The target was an anti-sigma factor antagonist from Pseudonocardiaceae.

Target sequence: MNFEAYLGFNGRTGTVYLTGELDATTAPVFRSLVEQAAERPLDRLVLDMTGLRALSSAGVRWLAFAQQKLPPTASIIVVGASAEVVATIRLAGFDQAITIADRGGAQS

Starting minibinder sequence: MSVEEAREIIGFIWPHFLFQGRRRHGIRDPRELYRLVRRQLRRQERRYIAYLGPGSAPAIREAVREALRRLRRALQ

Predicted starting complex, target first:
């Protein structure tokens, strides 16, 4: 259960790389990175979930936070998420607010 | 995802739907906001039951009823 998260920037695109499990214990790290990204002018925040094994209800709460924290002009894009993680995001009701790029959008 | 996780999500997600209705669509009318968020919660209800199976329906429907009750109070 080794959670890791990193934030990188390329121009006006921020990317958060997630590995492990996003749950109540690990969500504060994700929150901190979203807050850091929100301090800059961004067009896009990419959530790279290629290494993310699981997304719990606590993790869903923090996706909602990210959507609220970023300006309305910024897009949130999920790449690399497994079918189970994608199902969770859609079940939570984010499929209209967050763009989910299936395997074709991932750069592994 | 478990039935308990689905119930948790239903319980905390409706304020975000409400926030988006106000922010994205500029809706101020409480009746219109209620209808928008209710539509989103009913869509979730169908999706959760389909995903978790028909045995989940009583618990999922109960969670949606509670969320709608709280939504009505928030929109007073």
């Amino acid at each position: 259960m080794n959670f890791e998260a990193y934030l990188g920037f390329n121009g006006r695109t921020g990317t958060v790389y997630l590995t492990g499990e996003l749950d109540a214990t690990t969500a504060p790290v994700f929150r901190s990175l979203v807050e850091q990204a929100a301090e800059r002018p961004l067009d896009r925040l990419v959530l790279d979930m290629t290494g993310l094994r699981a997304l719990s209800s606590a993790g869903v709460r923090w996706l909602a936070f990210a959507q609220q924290k970023l300006p309305p002009t910024a897009s949130i894009i999920v790449v690399g998420a497994s079918a189970e993680v994608v199902a969770t995001i859609r079940l939570a009701g984010f499929d209209q607010a967050i763009t989910i790029a299936d395997r074709g959008g991932a750069q592994s | 995802m478990s039935v308990e996780e689905a119930r948790e999500i239903i319980g905390f997600i409706w304020p975000h739907f409400l926030f988006q209705g106000r922010r994205r669509h500029g809706i101020r009318d409480p009746r219109e906001l209620y209808r928008l968020v209710r539509r989103q919660l009913r869509r979730q209800e169908r999706r959760y039951i389909a995903y978790l199976g028909p045995g989940s329906a009583p618990a999922i429907r109960e969670a949606v009823r509670e969320a709608l009750r709280r939504l009505r109070r928030a929109l007073q």

All structures and outcomes here came from computation, and none was measured experimentally.

The first trial gave the binder tryptophan in place of Phe19, on helix 1, and phenylalanine in place of Tyr48, on helix 2. Predicted affinity was higher. The larger tryptophan ring still lay against target Gln68 and also reached Gln67, while Phe48 stayed against target Leu91 without tyrosine's hydrogen bond to its backbone. Either could have been responsible, and both entered the working design.

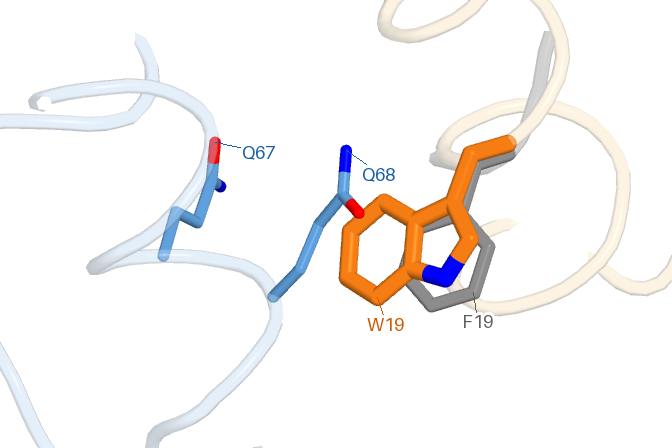
Tryptophan (orange) in place of Phe19 (gray), with target Gln67 and Gln68 (blue). Dashes in these pictures mark polar contacts in a single prediction; the text goes by what most predictions agree on, which may be fewer bonds.

Trial two put arginine in place of Glu66, on binder helix 3, and predicted affinity was essentially unchanged. Neither side chain made lasting contact with the target, so the charge reversal apparently mattered little. Glu66 stayed.

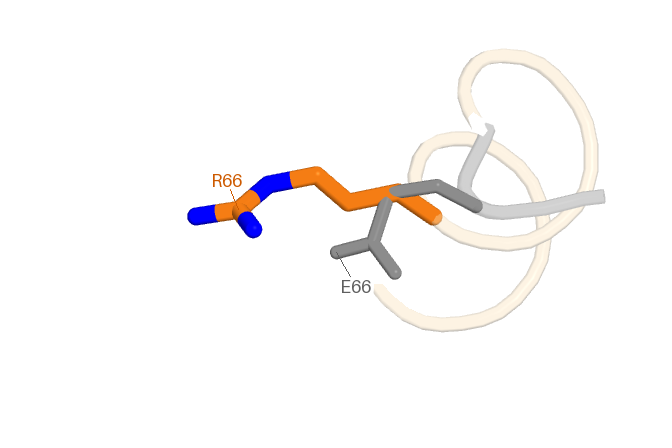
Arginine in place of Glu66, with no target residue nearby.

With phenylalanine in place of Arg47, on binder helix 2, the modelled interface deteriorated sharply. Arginine had hydrogen-bonded to the backbone of target Arg90 and formed a salt bridge with target Asp95. An uncharged ring could do neither and only grazed target Leu91, which probably explained the loss.

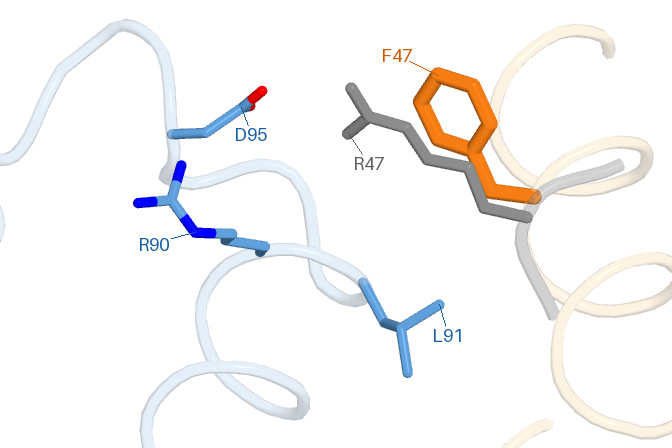
Phenylalanine in place of Arg47, with target Arg90, Leu91 and Asp95.

The fourth trial combined aspartate in place of Glu8, leucine in place of Phe12, lysine in place of Phe48 and arginine in place of Tyr51. Predicted affinity was far lower. Binder Glu8 had hydrogen-bonded to target Ser57, and the rings had covered target Ser57, Val60, Arg61, Ala87 and Leu91. The new binder could not be placed reliably, so a mismatch between charges and nonpolar surface remained only a guess.

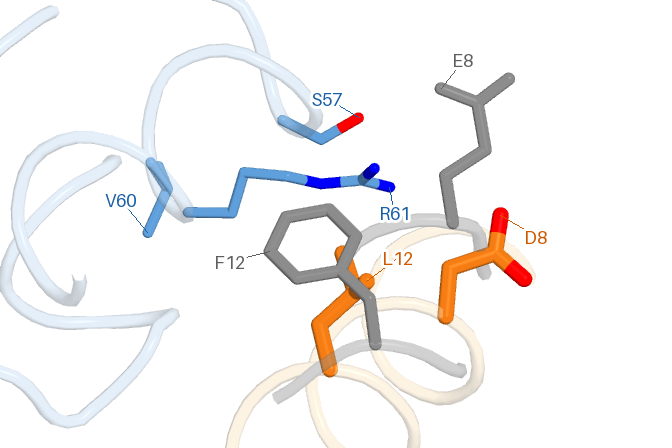
Leucine in place of Phe12 and aspartate in place of Glu8, with target Ser57, Val60 and Arg61.

Next came serine in place of Glu5, glutamate in place of Ile9, leucine in place of Phe12 and methionine in place of Gln44. The modelled interface deteriorated severely, leaving no trustworthy arrangement to inspect. Binder Ile9 had nestled against target Ser57, Val60 and Ala92, plausibly a poor place to bury a charge, though any of these replacements could have contributed.

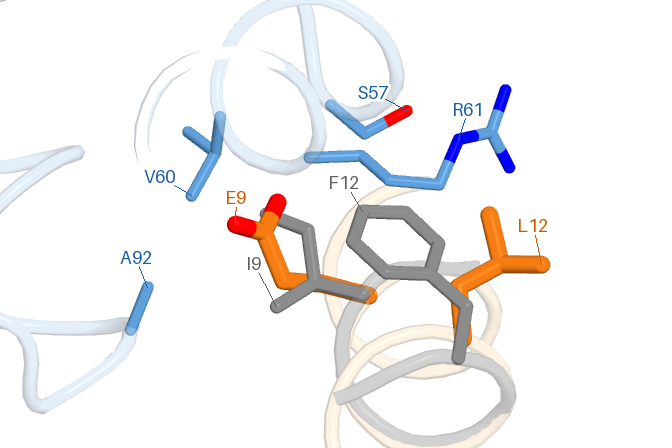
Glutamate in place of Ile9 and leucine in place of Phe12, with target Ser57, Val60, Arg61 and Ala92.

In trial six, glutamine in place of Arg47 and valine in place of Tyr51 gave lower predicted affinity. Glutamine lost the salt bridge to target Asp95 and the bond to the target's Arg90 backbone, again suggesting that arginine's reach and charge mattered. The smaller valine touched target Leu91 but no longer Ala87, and binder Ile9 parted from target Val60.

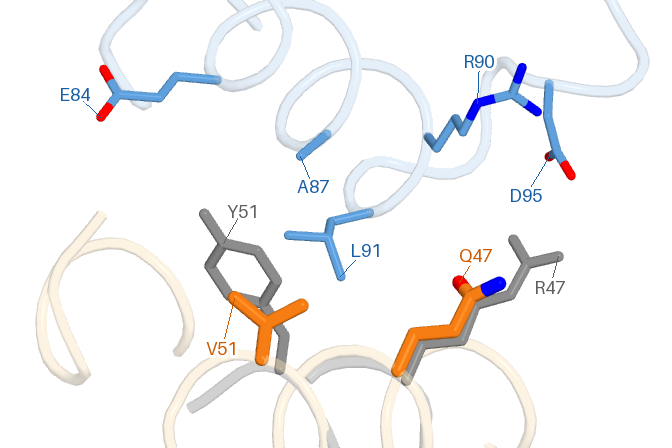
Glutamine in place of Arg47 and valine in place of Tyr51, with target Ala87, Arg90, Leu91 and Asp95.

Trial seven brought isoleucine in place of Glu5, proline in place of Glu8, valine in place of Ile13 and arginine in place of Tyr51. Predicted affinity came out much lower. Binder positions 5 and 8 now merely brushed target Ser57, and Val13 scarcely reached target Phe94, although Arg51 still met target Leu91. Proline may also have disturbed helix 1.

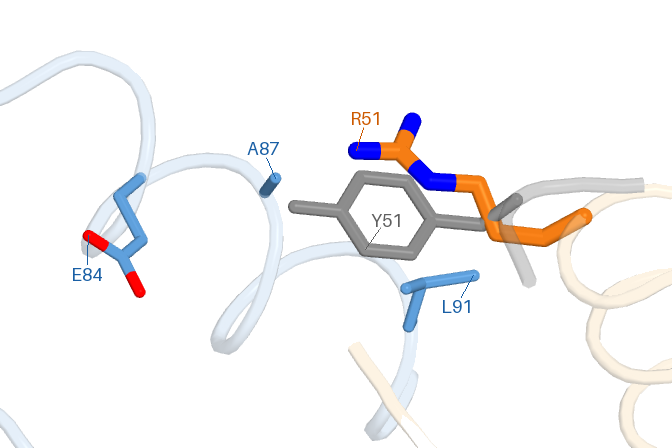
Arginine in place of Tyr51, with target Glu84, Ala87 and Leu91.

Leucine in place of Gln44, on binder helix 2, made the modelled interface deteriorate greatly. Glutamine had hydrogen-bonded to the target backbone at Leu91 and Ala92, whereas leucine simply rested on Ala92. Binder Phe12 also lost target Ser57. This stretch of backbone seemed to need a polar partner.

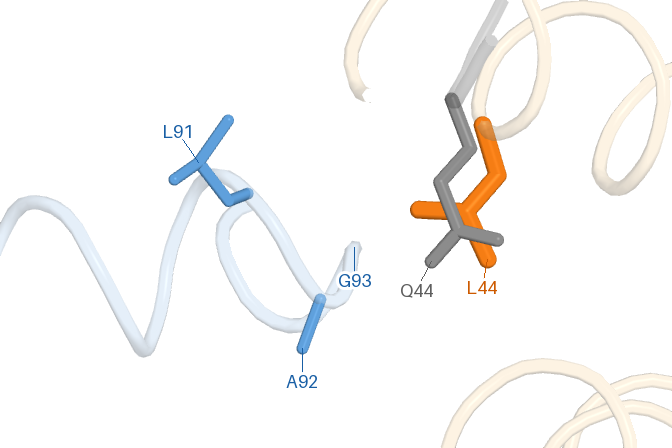
Leucine in place of Gln44, with target Leu91, Ala92 and Gly93.

The ninth trial put phenylalanine in place of Gly21, on binder helix 1, and the modelled interface improved. The contacts did not explain it: neither residue engaged the target steadily, and binder Arg43 and Gln44 lost polar links to target Asp95 and Ala92, respectively. Perhaps replacing a flexible glycine steadied the helix. Phe21 joined the working design.

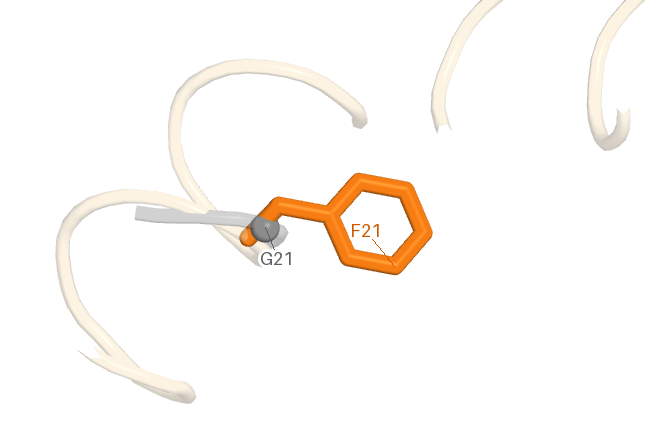
Phenylalanine in place of Gly21, with no target residue nearby.

Then came lysine in place of Glu8, glutamate in place of both Arg38 and Pro58, and arginine in place of Glu66. Predicted affinity was higher. Only position 8 touched the target, trading a hydrogen bond to Ser57 for packing. Meanwhile binder Glu5 gained hydrogen bonds to that serine's side chain and backbone, binder Ile13 reached target Ala92, and binder Gln20 lost its bond to target Gln67. The rearrangement around the serine may have helped, but no replacement could be credited alone. All four were carried forward.

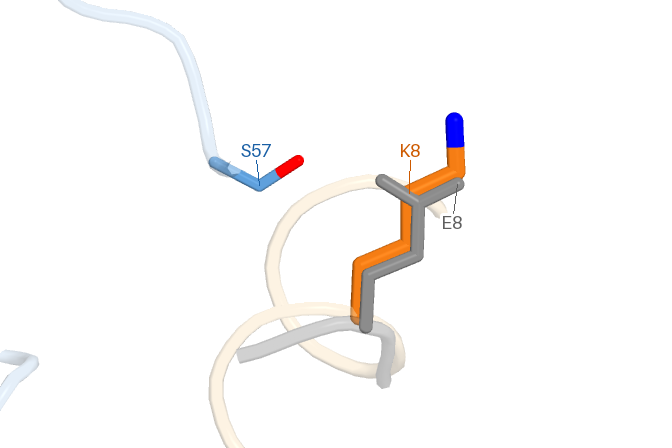
Lysine in place of Glu8, with target Ser57.

Trial eleven introduced methionine in place of Ile9, arginine in place of Phe17, proline in place of Ala59 and leucine in place of Ala74. The modelled interface deteriorated markedly. Met9 lost target Ala92, and binder Glu5 and Lys8 let go of target Ser57, although Arg17 hydrogen-bonded to the backbone of target Gly93, where the ring had rested. The other replacements, on helix 3, lay away from the target but might have affected the fold.

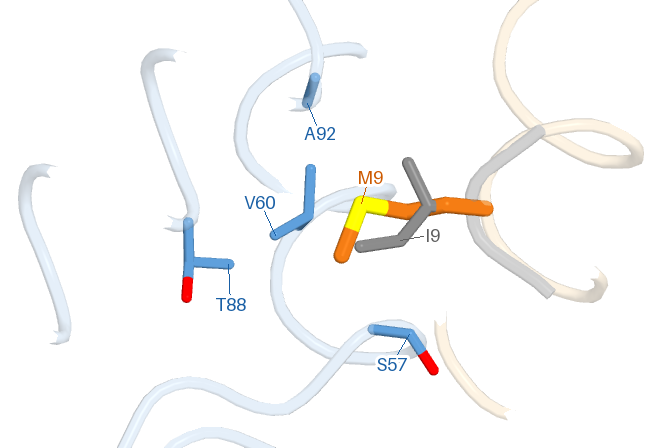
Methionine in place of Ile9, with target Ser57, Val60, Thr88 and Ala92.

With leucine in place of Phe17 and phenylalanine in place of Arg24, both on binder helix 1, predicted affinity was far lower. Leu17 fell short of target Gly93. Phe24 lay against target Gln67 and Pro72 but lacked arginine's hydrogen bond to the Gln67 backbone. New contacts from binder Gln20 and Arg23 evidently did not compensate.

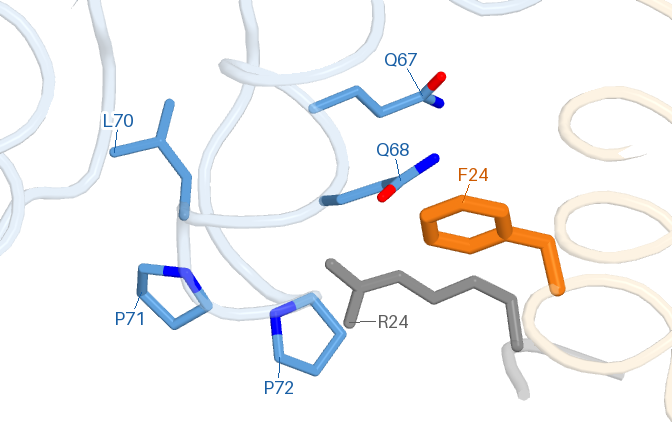
Phenylalanine in place of Arg24, with target Gln67, Gln68 and Pro72.

Trial thirteen used serine in place of Met1, alanine in place of Arg24, glutamate in place of Gln40 and glutamine in place of Arg43. The modelled interface deteriorated steeply. None of the new side chains held onto the target. Binder Met1 had covered target Thr88 and Leu91, and Arg24 had spanned target Gln67 and Pro72, so these probably mattered more than the glancing contacts at binder positions 40 and 43.

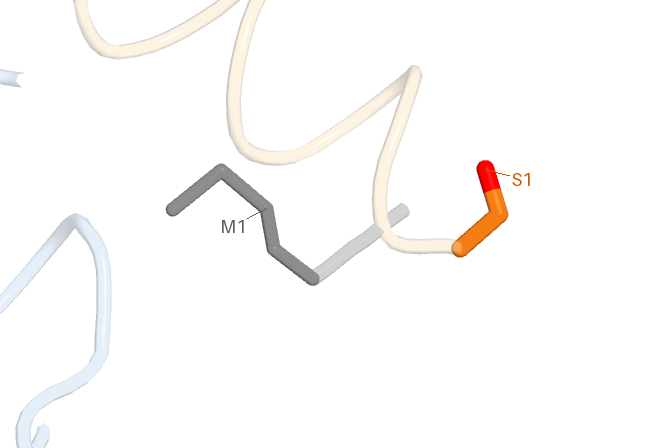
Serine in place of Met1, with the old binder overlaid on the new pose and no target residue nearby.

The next trial tested leucine in place of Ile9, tyrosine in place of His16, alanine in place of Leu18 and isoleucine in place of Trp19. Much lower predicted affinity followed. Tyrosine preserved histidine's packing but not its hydrogen bonds to target Gln67 and Gln68, and Ile19 hardly reached the latter. Leu9 exchanged target Ala92 for Val60, while binder Glu5 and Lys8 again released target Ser57. Position 18 made no lasting contact either way.

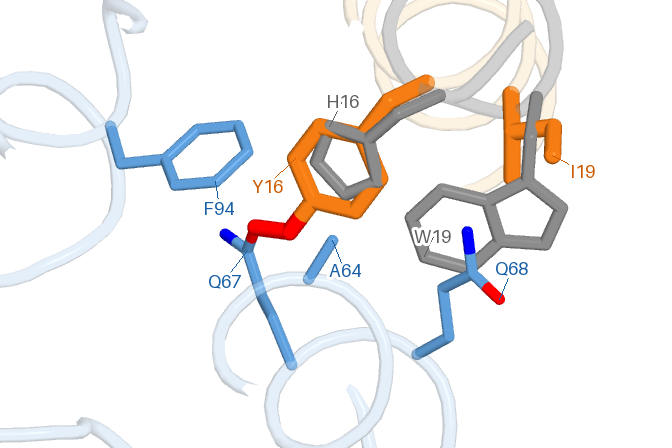
Tyrosine in place of His16 and isoleucine in place of Trp19, with target Ala64, Gln67, Gln68 and Phe94.

For leucine in place of His16 alone, midway along binder helix 1, predicted affinity was lower. Leucine still fitted against target Ala64, Gln68 and Phe94 but could not hydrogen-bond to target Gln67 or Gln68, and binder Ile13 slipped off target Phe94. Histidine probably suited this mixed surface by packing and bonding at once.

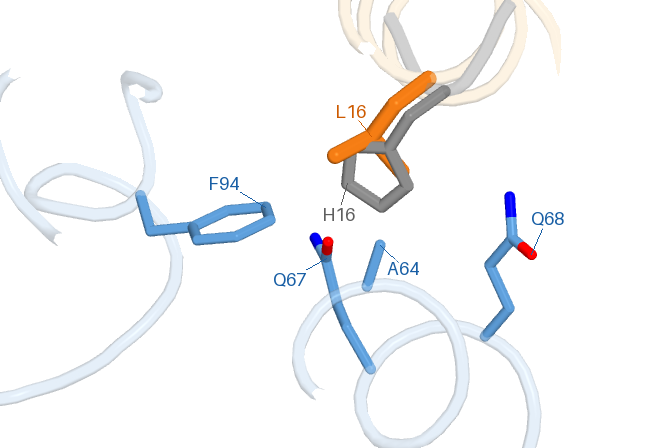
Leucine in place of His16, with target Ala64, Gln67, Gln68 and Phe94.

Trial sixteen put isoleucine in place of Arg24, and the modelled interface deteriorated. The shorter, nonpolar side chain reached neither the backbone of target Gln67 nor target Pro72, and binder Ile13 and Gln44 lost contacts too. Length and a hydrogen-bond donor both appeared useful here.

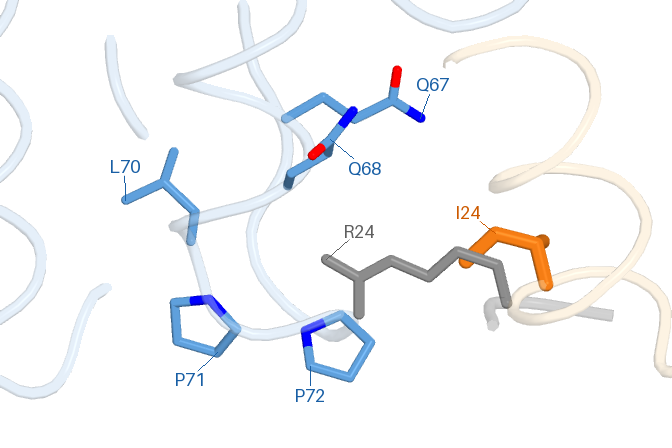
Isoleucine in place of Arg24, with target Gln67, Gln68 and Pro72.

The best design overall was the working design from trial ten, with far higher predicted affinity than the start. It carried Lys8, Trp19, Phe21, Glu38, Phe48, Glu58 and Arg66.

Final sequence: MSVEEARKIIGFIWPHFLWQFRRRHGIRDPRELYRLVERQLRRQERRFIAYLGPGSAEAIREAVRRALRRLRRALQ

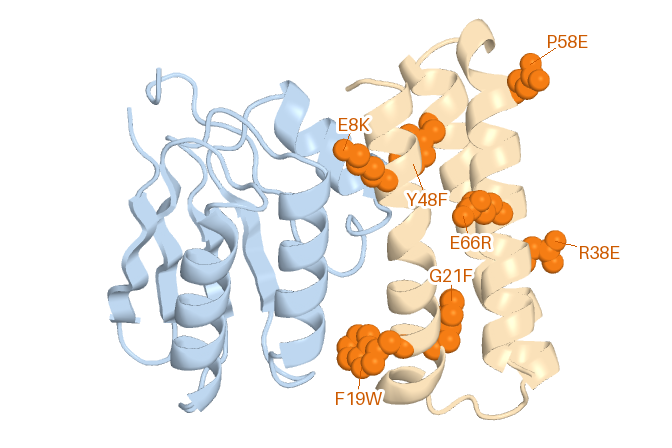
The final complex, with the target pale blue, the binder pale orange and side chains differing from the start as orange spheres.

So what did this target want? The predictions favored nonpolar cover around its Leu91, from binder Met1, Phe48 and Tyr51, and across its Val60 and Ala92 to Phe94, from binder Ile9, Phe12, Ile13 and Phe17, with binder Trp19 against its Gln68. They also favored well-placed polar groups on the binder: Glu5 for target Ser57, His16 for target Gln67 and Gln68, Arg24 and Gln44 for the target backbone, and Arg47 for target Asp95. Single replacements argued most clearly against hydrophobic side chains at binder positions 44 and 47, followed by 16 and 24. Combined replacements suggested, less certainly, avoiding smaller or charged residues at the nonpolar contacts, and new prolines within the helices.